# Nanobody design review: flagellar biosynthesis protein FlgN

Target, FlgN from Planctomycetaceae: MTANQPAEYLAFFKHRCEHCQILLALSEQQQAAISENQLDELLSIIGRKQRVLTLMEDTKREQPALWENWQTDREGLDSETRQRCEQYLAETESLLASLVQLEQQGTDQLKKNRDHTQAELQQISRSMKANDAYYDQGESPTHRFLDVGR

Starting nanobody: QVQLVESGGGLVQPGGSLRLSCAASGSDFRLSTMGWYRQAPGKQRELVAHILSYGTTDYADSVKGRFTISRDNAKNTVYLQMNSLKPEDTAVYYCNEEDLELALDGDGGDDSYNSWGQGTQVTVSS

The site was helical and drew on three stretches of the target: K14 to Q29, R48 to L55, and E80 to E91. Numbering is sequential along each chain and follows no antibody scheme.

All interfaces were computer models, and binding effects were predicted from them without measurement. Each trial mutated the incumbent, the best design up to that point.

## 1. Position 56

T to F at position 56, in CDR2, was predicted to boost binding. The starting nanobody could not be placed reliably on FlgN, whereas the mutant settled with F56 against target Q87, Y88 and E91. The ring probably offered a broad packing surface that threonine lacked. This design became the incumbent.

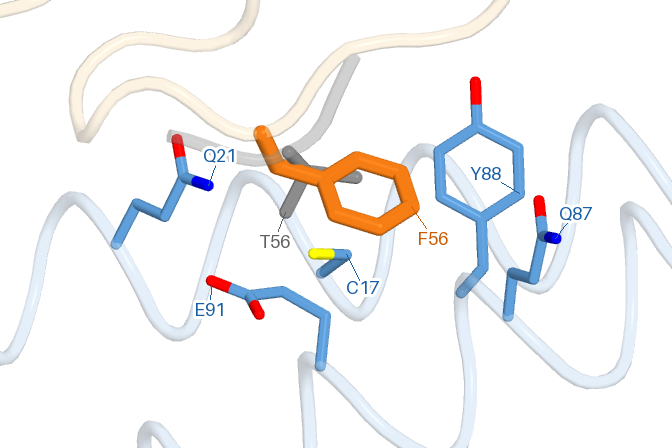
T to F at position 56, with the old side chain gray, the new one orange, and target residues including Q87, Y88 and E91 blue. Dashes in these pictures mark polar contacts in a single prediction; the text follows the consensus of the predictions, so the two can differ.

## 2. Positions 56 and 98

F to L at position 56, with E to R at position 98 in CDR3, was predicted to be strongly deleterious. The incumbent's E98 had formed a salt bridge with target K14 while lying near the like-charged target E18. The mutant had no dependable placement. Losing the F56 ring was a plausible cause, though neither mutation was isolated.

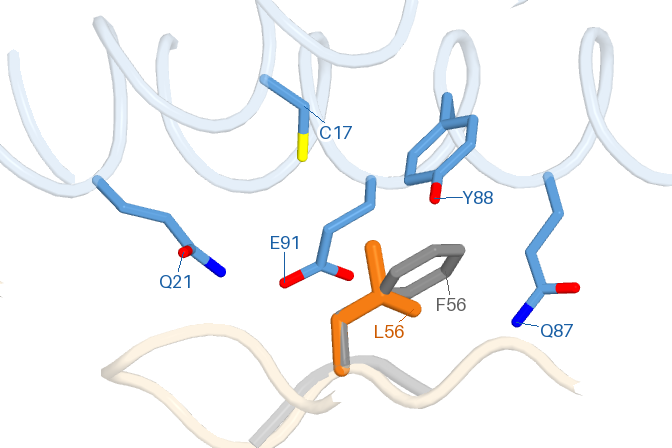
F to L at position 56, beside target Q87, Y88 and E91.

## 3. Position 58

D to Y at position 58, in CDR2, was predicted to diminish binding sharply. D58 had made a salt bridge with target R84, and had both hydrogen-bonded to and packed against target Y88. A bulky, neutral tyrosine could not preserve the charge pair, which may explain why the docking became uncertain.

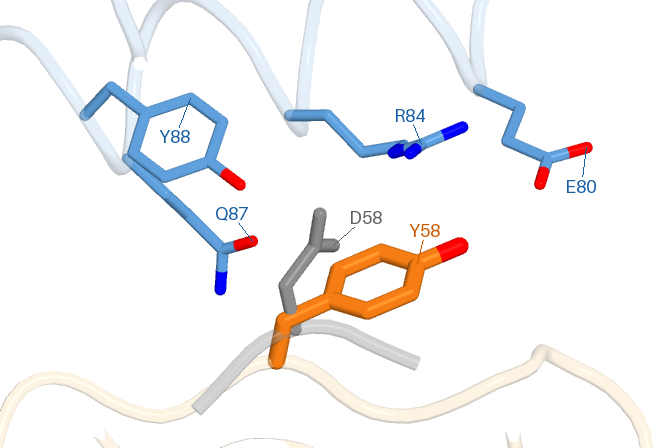
D to Y at position 58, near target R84 and Y88.

## 4. Positions 54, 101 and 106

This trial combined Y to F at position 54, E to W at position 101 and G to E at position 106. The predicted effect was strongly deleterious. Binder Y54 had hydrogen-bonded to target E28, binder E101 had paired with target R48, and binder G106 had only grazed target R51. The mutations removed the hydroxyl and charge behind the first two contacts, and no reliable complex emerged.

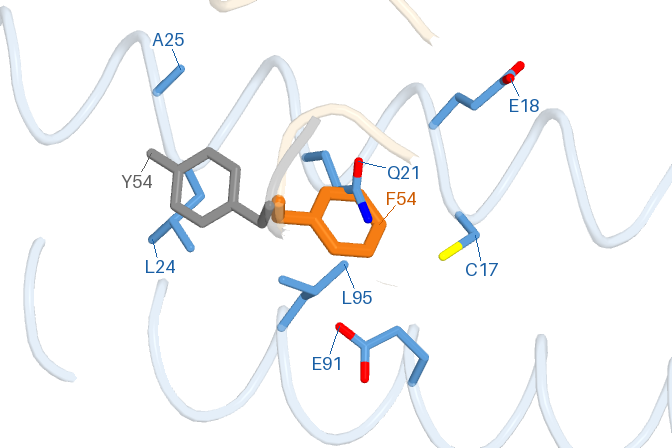
Y to F at position 54, overlaid on the earlier pose near target Q21, L24 and A25.

## 5. Positions 33 and 101

T to I at position 33, in CDR1, and E to D at position 101 were together predicted to diminish binding greatly. Isoleucine lacked the hydroxyl for T33's hydrogen bond to target E18, and aspartate may have been too short to reach target R48. With the mutant's placement unresolved, either could have been responsible.

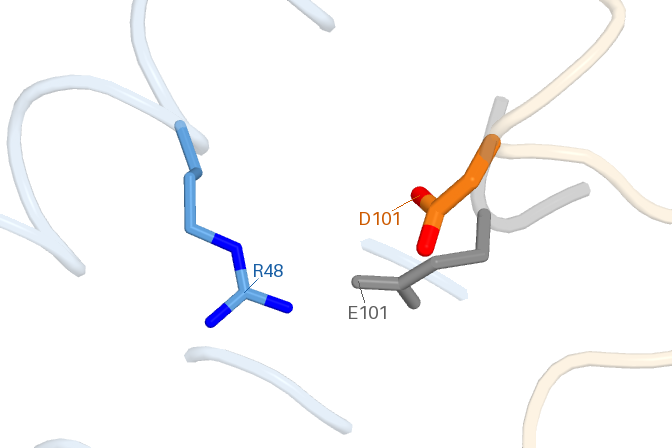
E to D at position 101, overlaid on the earlier pose beside target R48.

## 6. Position 52

L to F at position 52, in CDR2, was predicted to be deleterious. L52 had nestled among target C17, E18, Q21 and Y88, spanning two stretches of the site. The larger, rigid ring may have fitted that space poorly, although the model was too uncertain to show how.

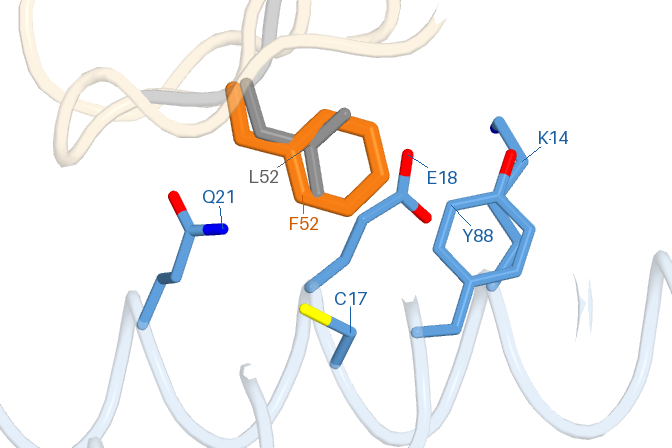
L to F at position 52, among target C17, E18, Q21 and Y88.

## 7. Positions 56 and 98

Pairing F to S at position 56 with E to F at position 98 was predicted to be highly deleterious. Serine gave up the ring that lay against target Q87, Y88 and E91, while phenylalanine removed the charge that paired with target K14. The mutant found no convincing orientation.

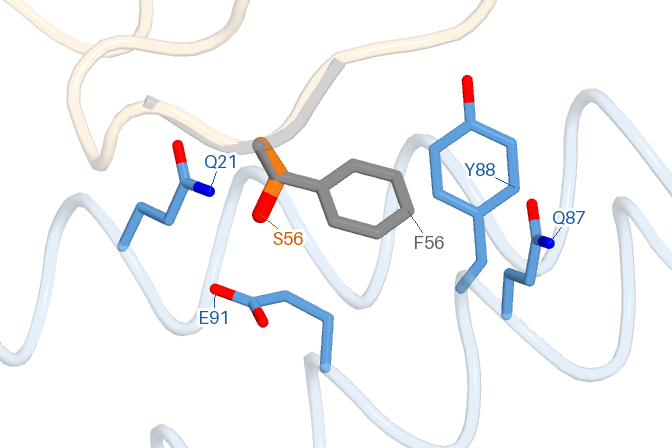
F to S at position 56, overlaid on the earlier pose near target Q87, Y88 and E91.

## 8. Positions 30 and 98

R to S at position 30, in CDR1, with E to R at position 98 was predicted to be beneficial, and both were carried forward. Position 30 had no steady contact before or after. R98 formed a salt bridge with target E18 and packed against target H15, at the price of lying near the positive target K14.

Pairing with that glutamate may have been the better trade, though position 30 could also have contributed. The result pointed to the leucine at position 56 as the likelier problem in trial 2.

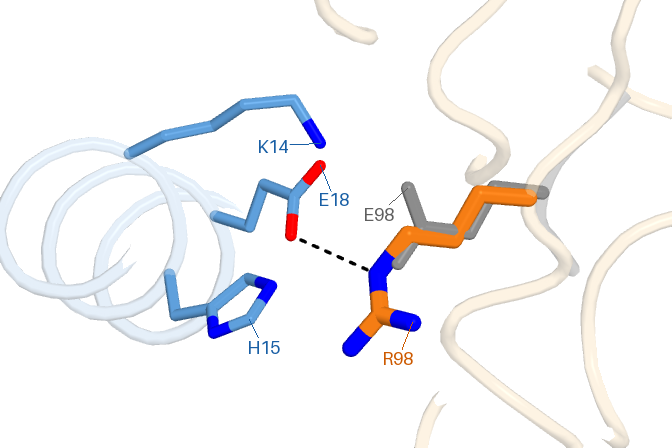
E to R at position 98, with target K14, H15 and E18.

## 9. Positions 58, 110 and 112

D to E at position 58, D to E at position 110 and S to E at position 112 were jointly predicted to diminish binding severely. Binder D58 had engaged target R84 and Y88. In CDR3, D110 had only brushed target H15, and S112 had no consistent partner. The mutant could not be docked with confidence, and the contacts did not reveal why.

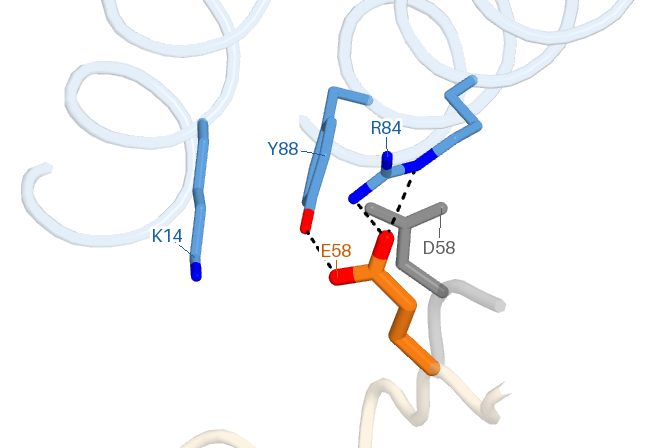
D to E at position 58, with target K14, R84 and Y88.

## 10. Positions 54, 58 and 100

Y to E at position 54, D to E at position 58 and L to F at position 100 were predicted to boost binding greatly, giving a new incumbent. In CDR3, L100 had touched target E18 and I22, whereas F100 lay against target I22, R48 and V52, a patch whose aliphatic surfaces plausibly suited a ring.

Binder E54 kept the packing on target Q21, L24 and A25, but exchanged a hydrogen bond to target E28 for a close like charge. Binder E58 retained the contacts with target R84 and Y88, so glutamate was tolerated here despite trial 9.

The nanobody also shifted. Its D28 gained a salt bridge with target R48, its L31 met target L26, and its S53 now bonded to the backbone of target Q21. Packing was lost between binder L52 and target Y88, and between binder D61 and target E80. No single mutation could be credited.

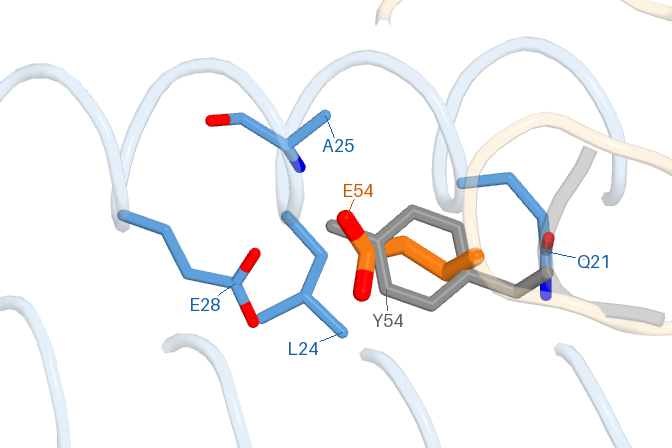
Y to E at position 54, with target Q21, L24, A25 and E28.

## 11. Positions 100, 103 and 104

Within CDR3, F to M at position 100, A to P at position 103 and L to V at position 104 were predicted to be strongly deleterious. A103's backbone had hydrogen-bonded to target H19, and binder L104 had covered target R51, V52 and L55. Proline may have distorted the loop while the other mutations reduced its packing surface. No clear binding mode remained.

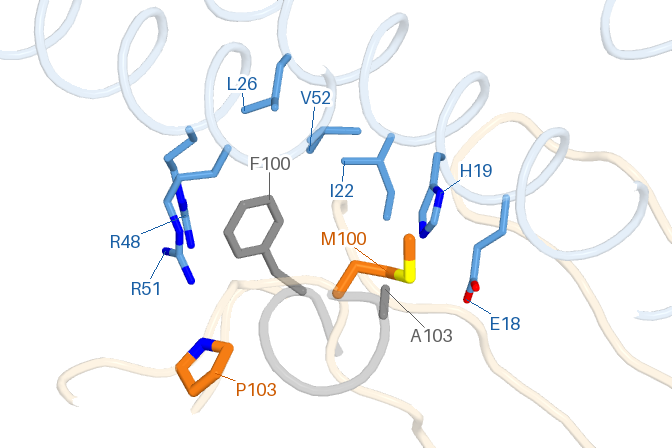
F to M at position 100 and A to P at position 103, overlaid on the earlier pose near target H19, I22, R48 and V52.

## 12. Position 56

On its own, F to Y at position 56 was predicted to diminish binding sharply. One added hydroxyl left the complex poorly defined. The spot against target Q87, Y88 and E91 may have lacked room for it, or a partner to repay the cost of burying it.

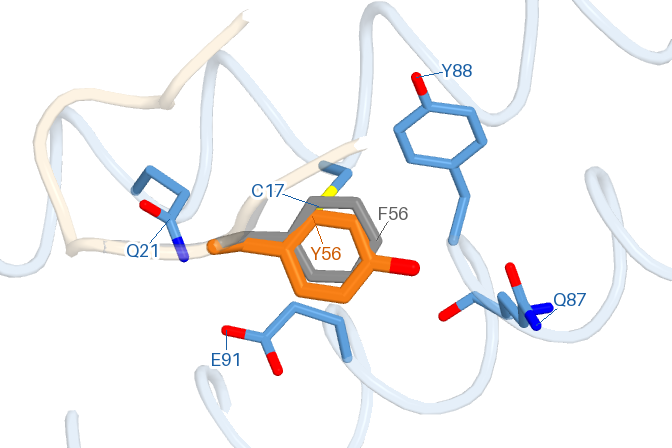
F to Y at position 56, overlaid on the earlier pose beside target Q87, Y88 and E91.

## 13. Position 103

For A to L at position 103, the predicted effect was deleterious. The backbone hydrogen bond to target H19 disappeared, and L103 packed on target L55 while binder L104 lost that contact. One leucine seemed merely to displace the other, and a new salt bridge from binder E101 to target R48 did not compensate.

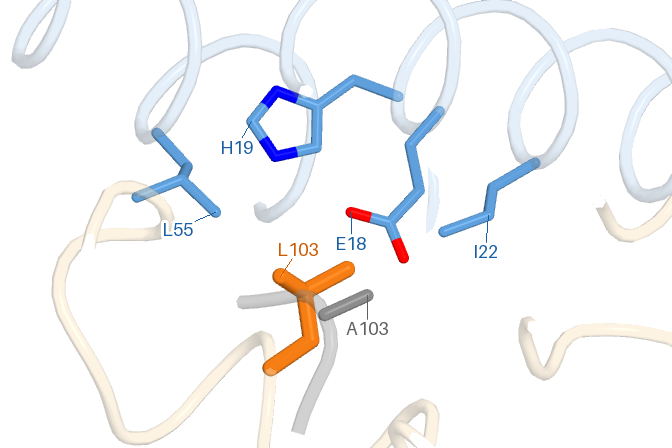
A to L at position 103, near target H19, I22 and L55.

## 14. Positions 50, 56 and 104

H to K at position 50, F to H at position 56 and L to I at position 104 were predicted to be highly deleterious. In CDR2, H50 had hydrogen-bonded to target Y88 and F56 had packed against it, so two of its partners changed at once. Isoleucine also altered the shape offered to target R51, V52 and L55. The resulting model was too unreliable to apportion blame.

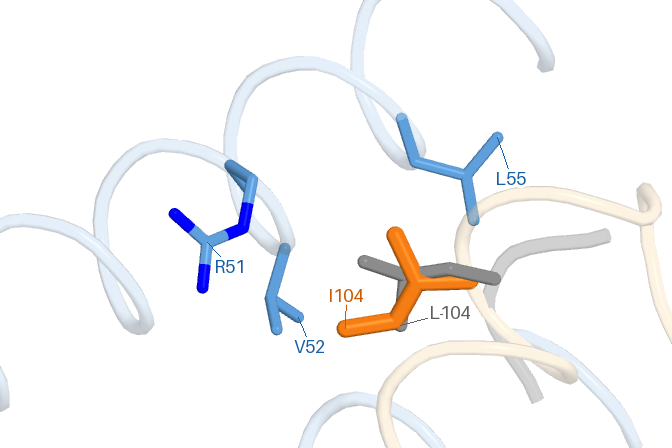
L to I at position 104, with target R51, V52 and L55.

## 15. Positions 56, 98 and 100

Combining F to M at position 56, R to S at position 98 and F to I at position 100 was predicted to diminish binding greatly. The binder lost the arginine paired with target E18 and the rings facing target Y88 and I22, and its placement became doubtful. Hydrophobicity alone may not have replaced those rings, though the lost charge confounded that reading.

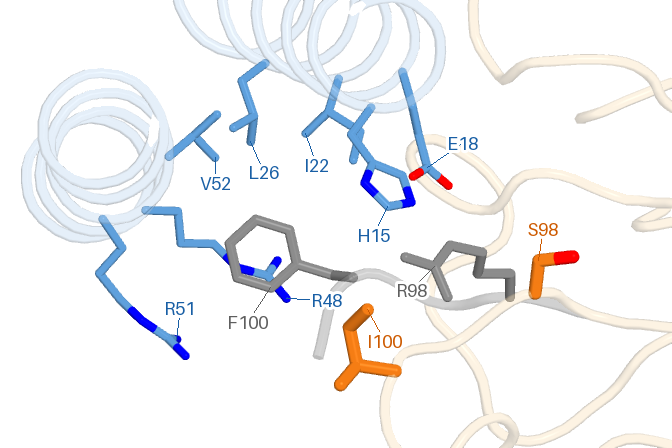
F to I at position 100 and R to S at position 98, overlaid on the earlier pose near target E18, I22, R48 and V52.

## 16. Positions 98 and 103

R to S at position 98 with A to L at position 103 was predicted to be strongly deleterious. The incumbent's residues had bonded to target E18 and H19, respectively. L103 alone had cost less and still allowed a defined complex, whereas this pair did not, suggesting that R98's salt bridge and packing mattered.

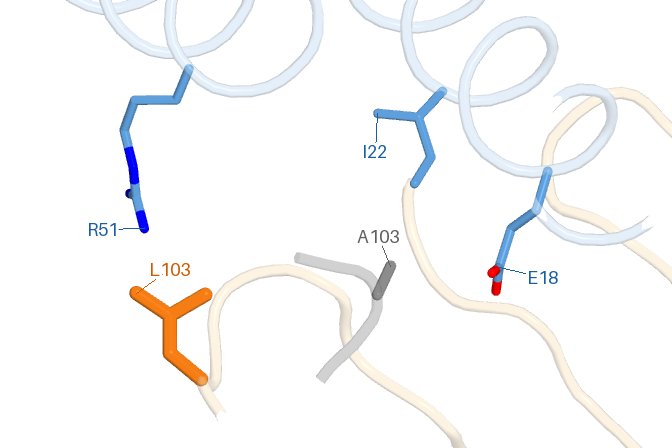
A to L at position 103, overlaid on the earlier pose near target E18, I22 and R51.

## 17. Position 103

A to W at position 103 was predicted to diminish binding severely. Tryptophan packed against target H19, I22 and L55 but gave up the backbone hydrogen bond. Binder S53 also lost its bond to the backbone of target I22, and binder E101 switched from target R51 to R48. The added bulk appeared to disturb even distant contacts.

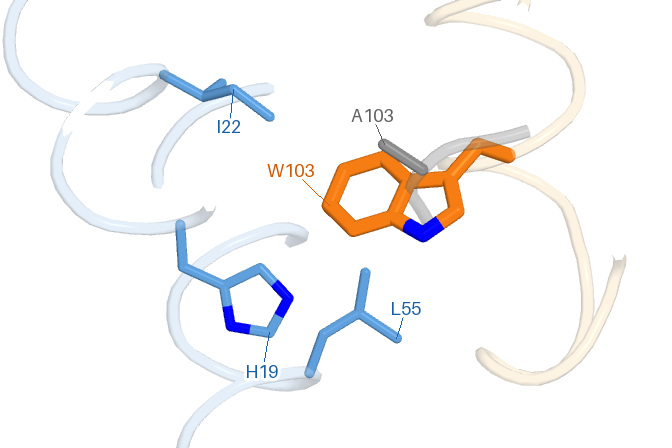
A to W at position 103, with the old binder overlaid on the new pose near target H19, I22 and L55.

## 18. Positions 54 and 98

E to R at position 54 and R to E at position 98 were together predicted to be strongly deleterious. R54 gained a salt bridge with target E28 but lost contact with target A25. Binder E98 again paired with target K14 while sitting near target E18. Binder L31 left target L26, and binder S53 traded its bonds to the target backbone for another to target Q21. The new charge pairs apparently could not offset these changes.

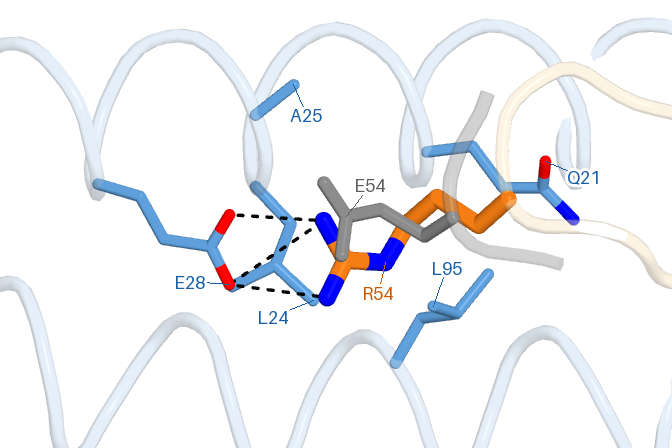
E to R at position 54, with target Q21, L24, A25 and E28.

## The final design

The best design came from trial 10: QVQLVESGGGLVQPGGSLRLSCAASGSDFSLSTMGWYRQAPGKQRELVAHILSEGFTEYADSVKGRFTISRDNAKNTVYLQMNSLKPEDTAVYYCNERDFELALDGDGGDDSYNSWGQGTQVTVSS

It carried S30, E54, F56, E58, R98 and F100, accumulated in trials 1, 8 and 10. Its interface was modelled with confidence, and it was predicted to bind far better than the starting nanobody.

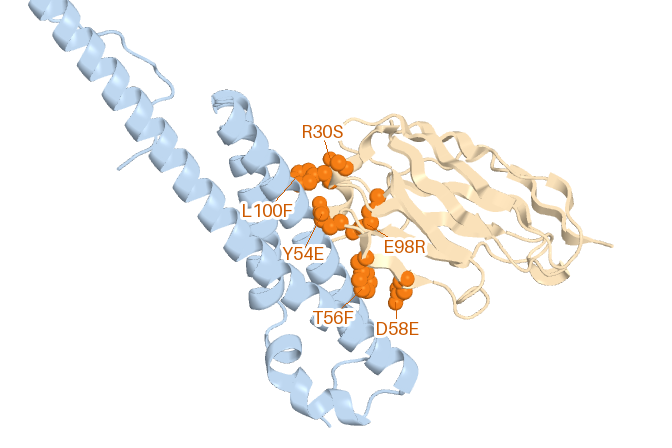
The final complex, with the target pale blue, the binder pale orange and side chains that differ from the start as orange spheres.

## What FlgN wants from a binder

The predictions favored two hydrophobic contact regions supported by salt bridges. The clearest preference was phenylalanine at binder position 56, against target Q87, Y88 and E91. It beat threonine and tyrosine directly, and every combination that replaced it fared much worse. In the second region, binder F100 and L104 covered target I22, R48, R51, V52 and L55, although neither was tested alone.

The favored charges were an acid at position 58 for target R84, arginine at 98 for target E18 and, less certainly, glutamate at 101 for target R51. Binder T33, H50 and S53 supplied hydrogen bonds, and leucine was preferred to phenylalanine at 52.

The predictions argued against tyrosine at 56 or 58, and against bulk at 103, where alanine preserved a backbone bond to target H19. They also cautioned against judging charge pairs in isolation: the best design tolerated its E54 beside target E28, while the double mutant that made this a salt bridge was predicted to bind far worse.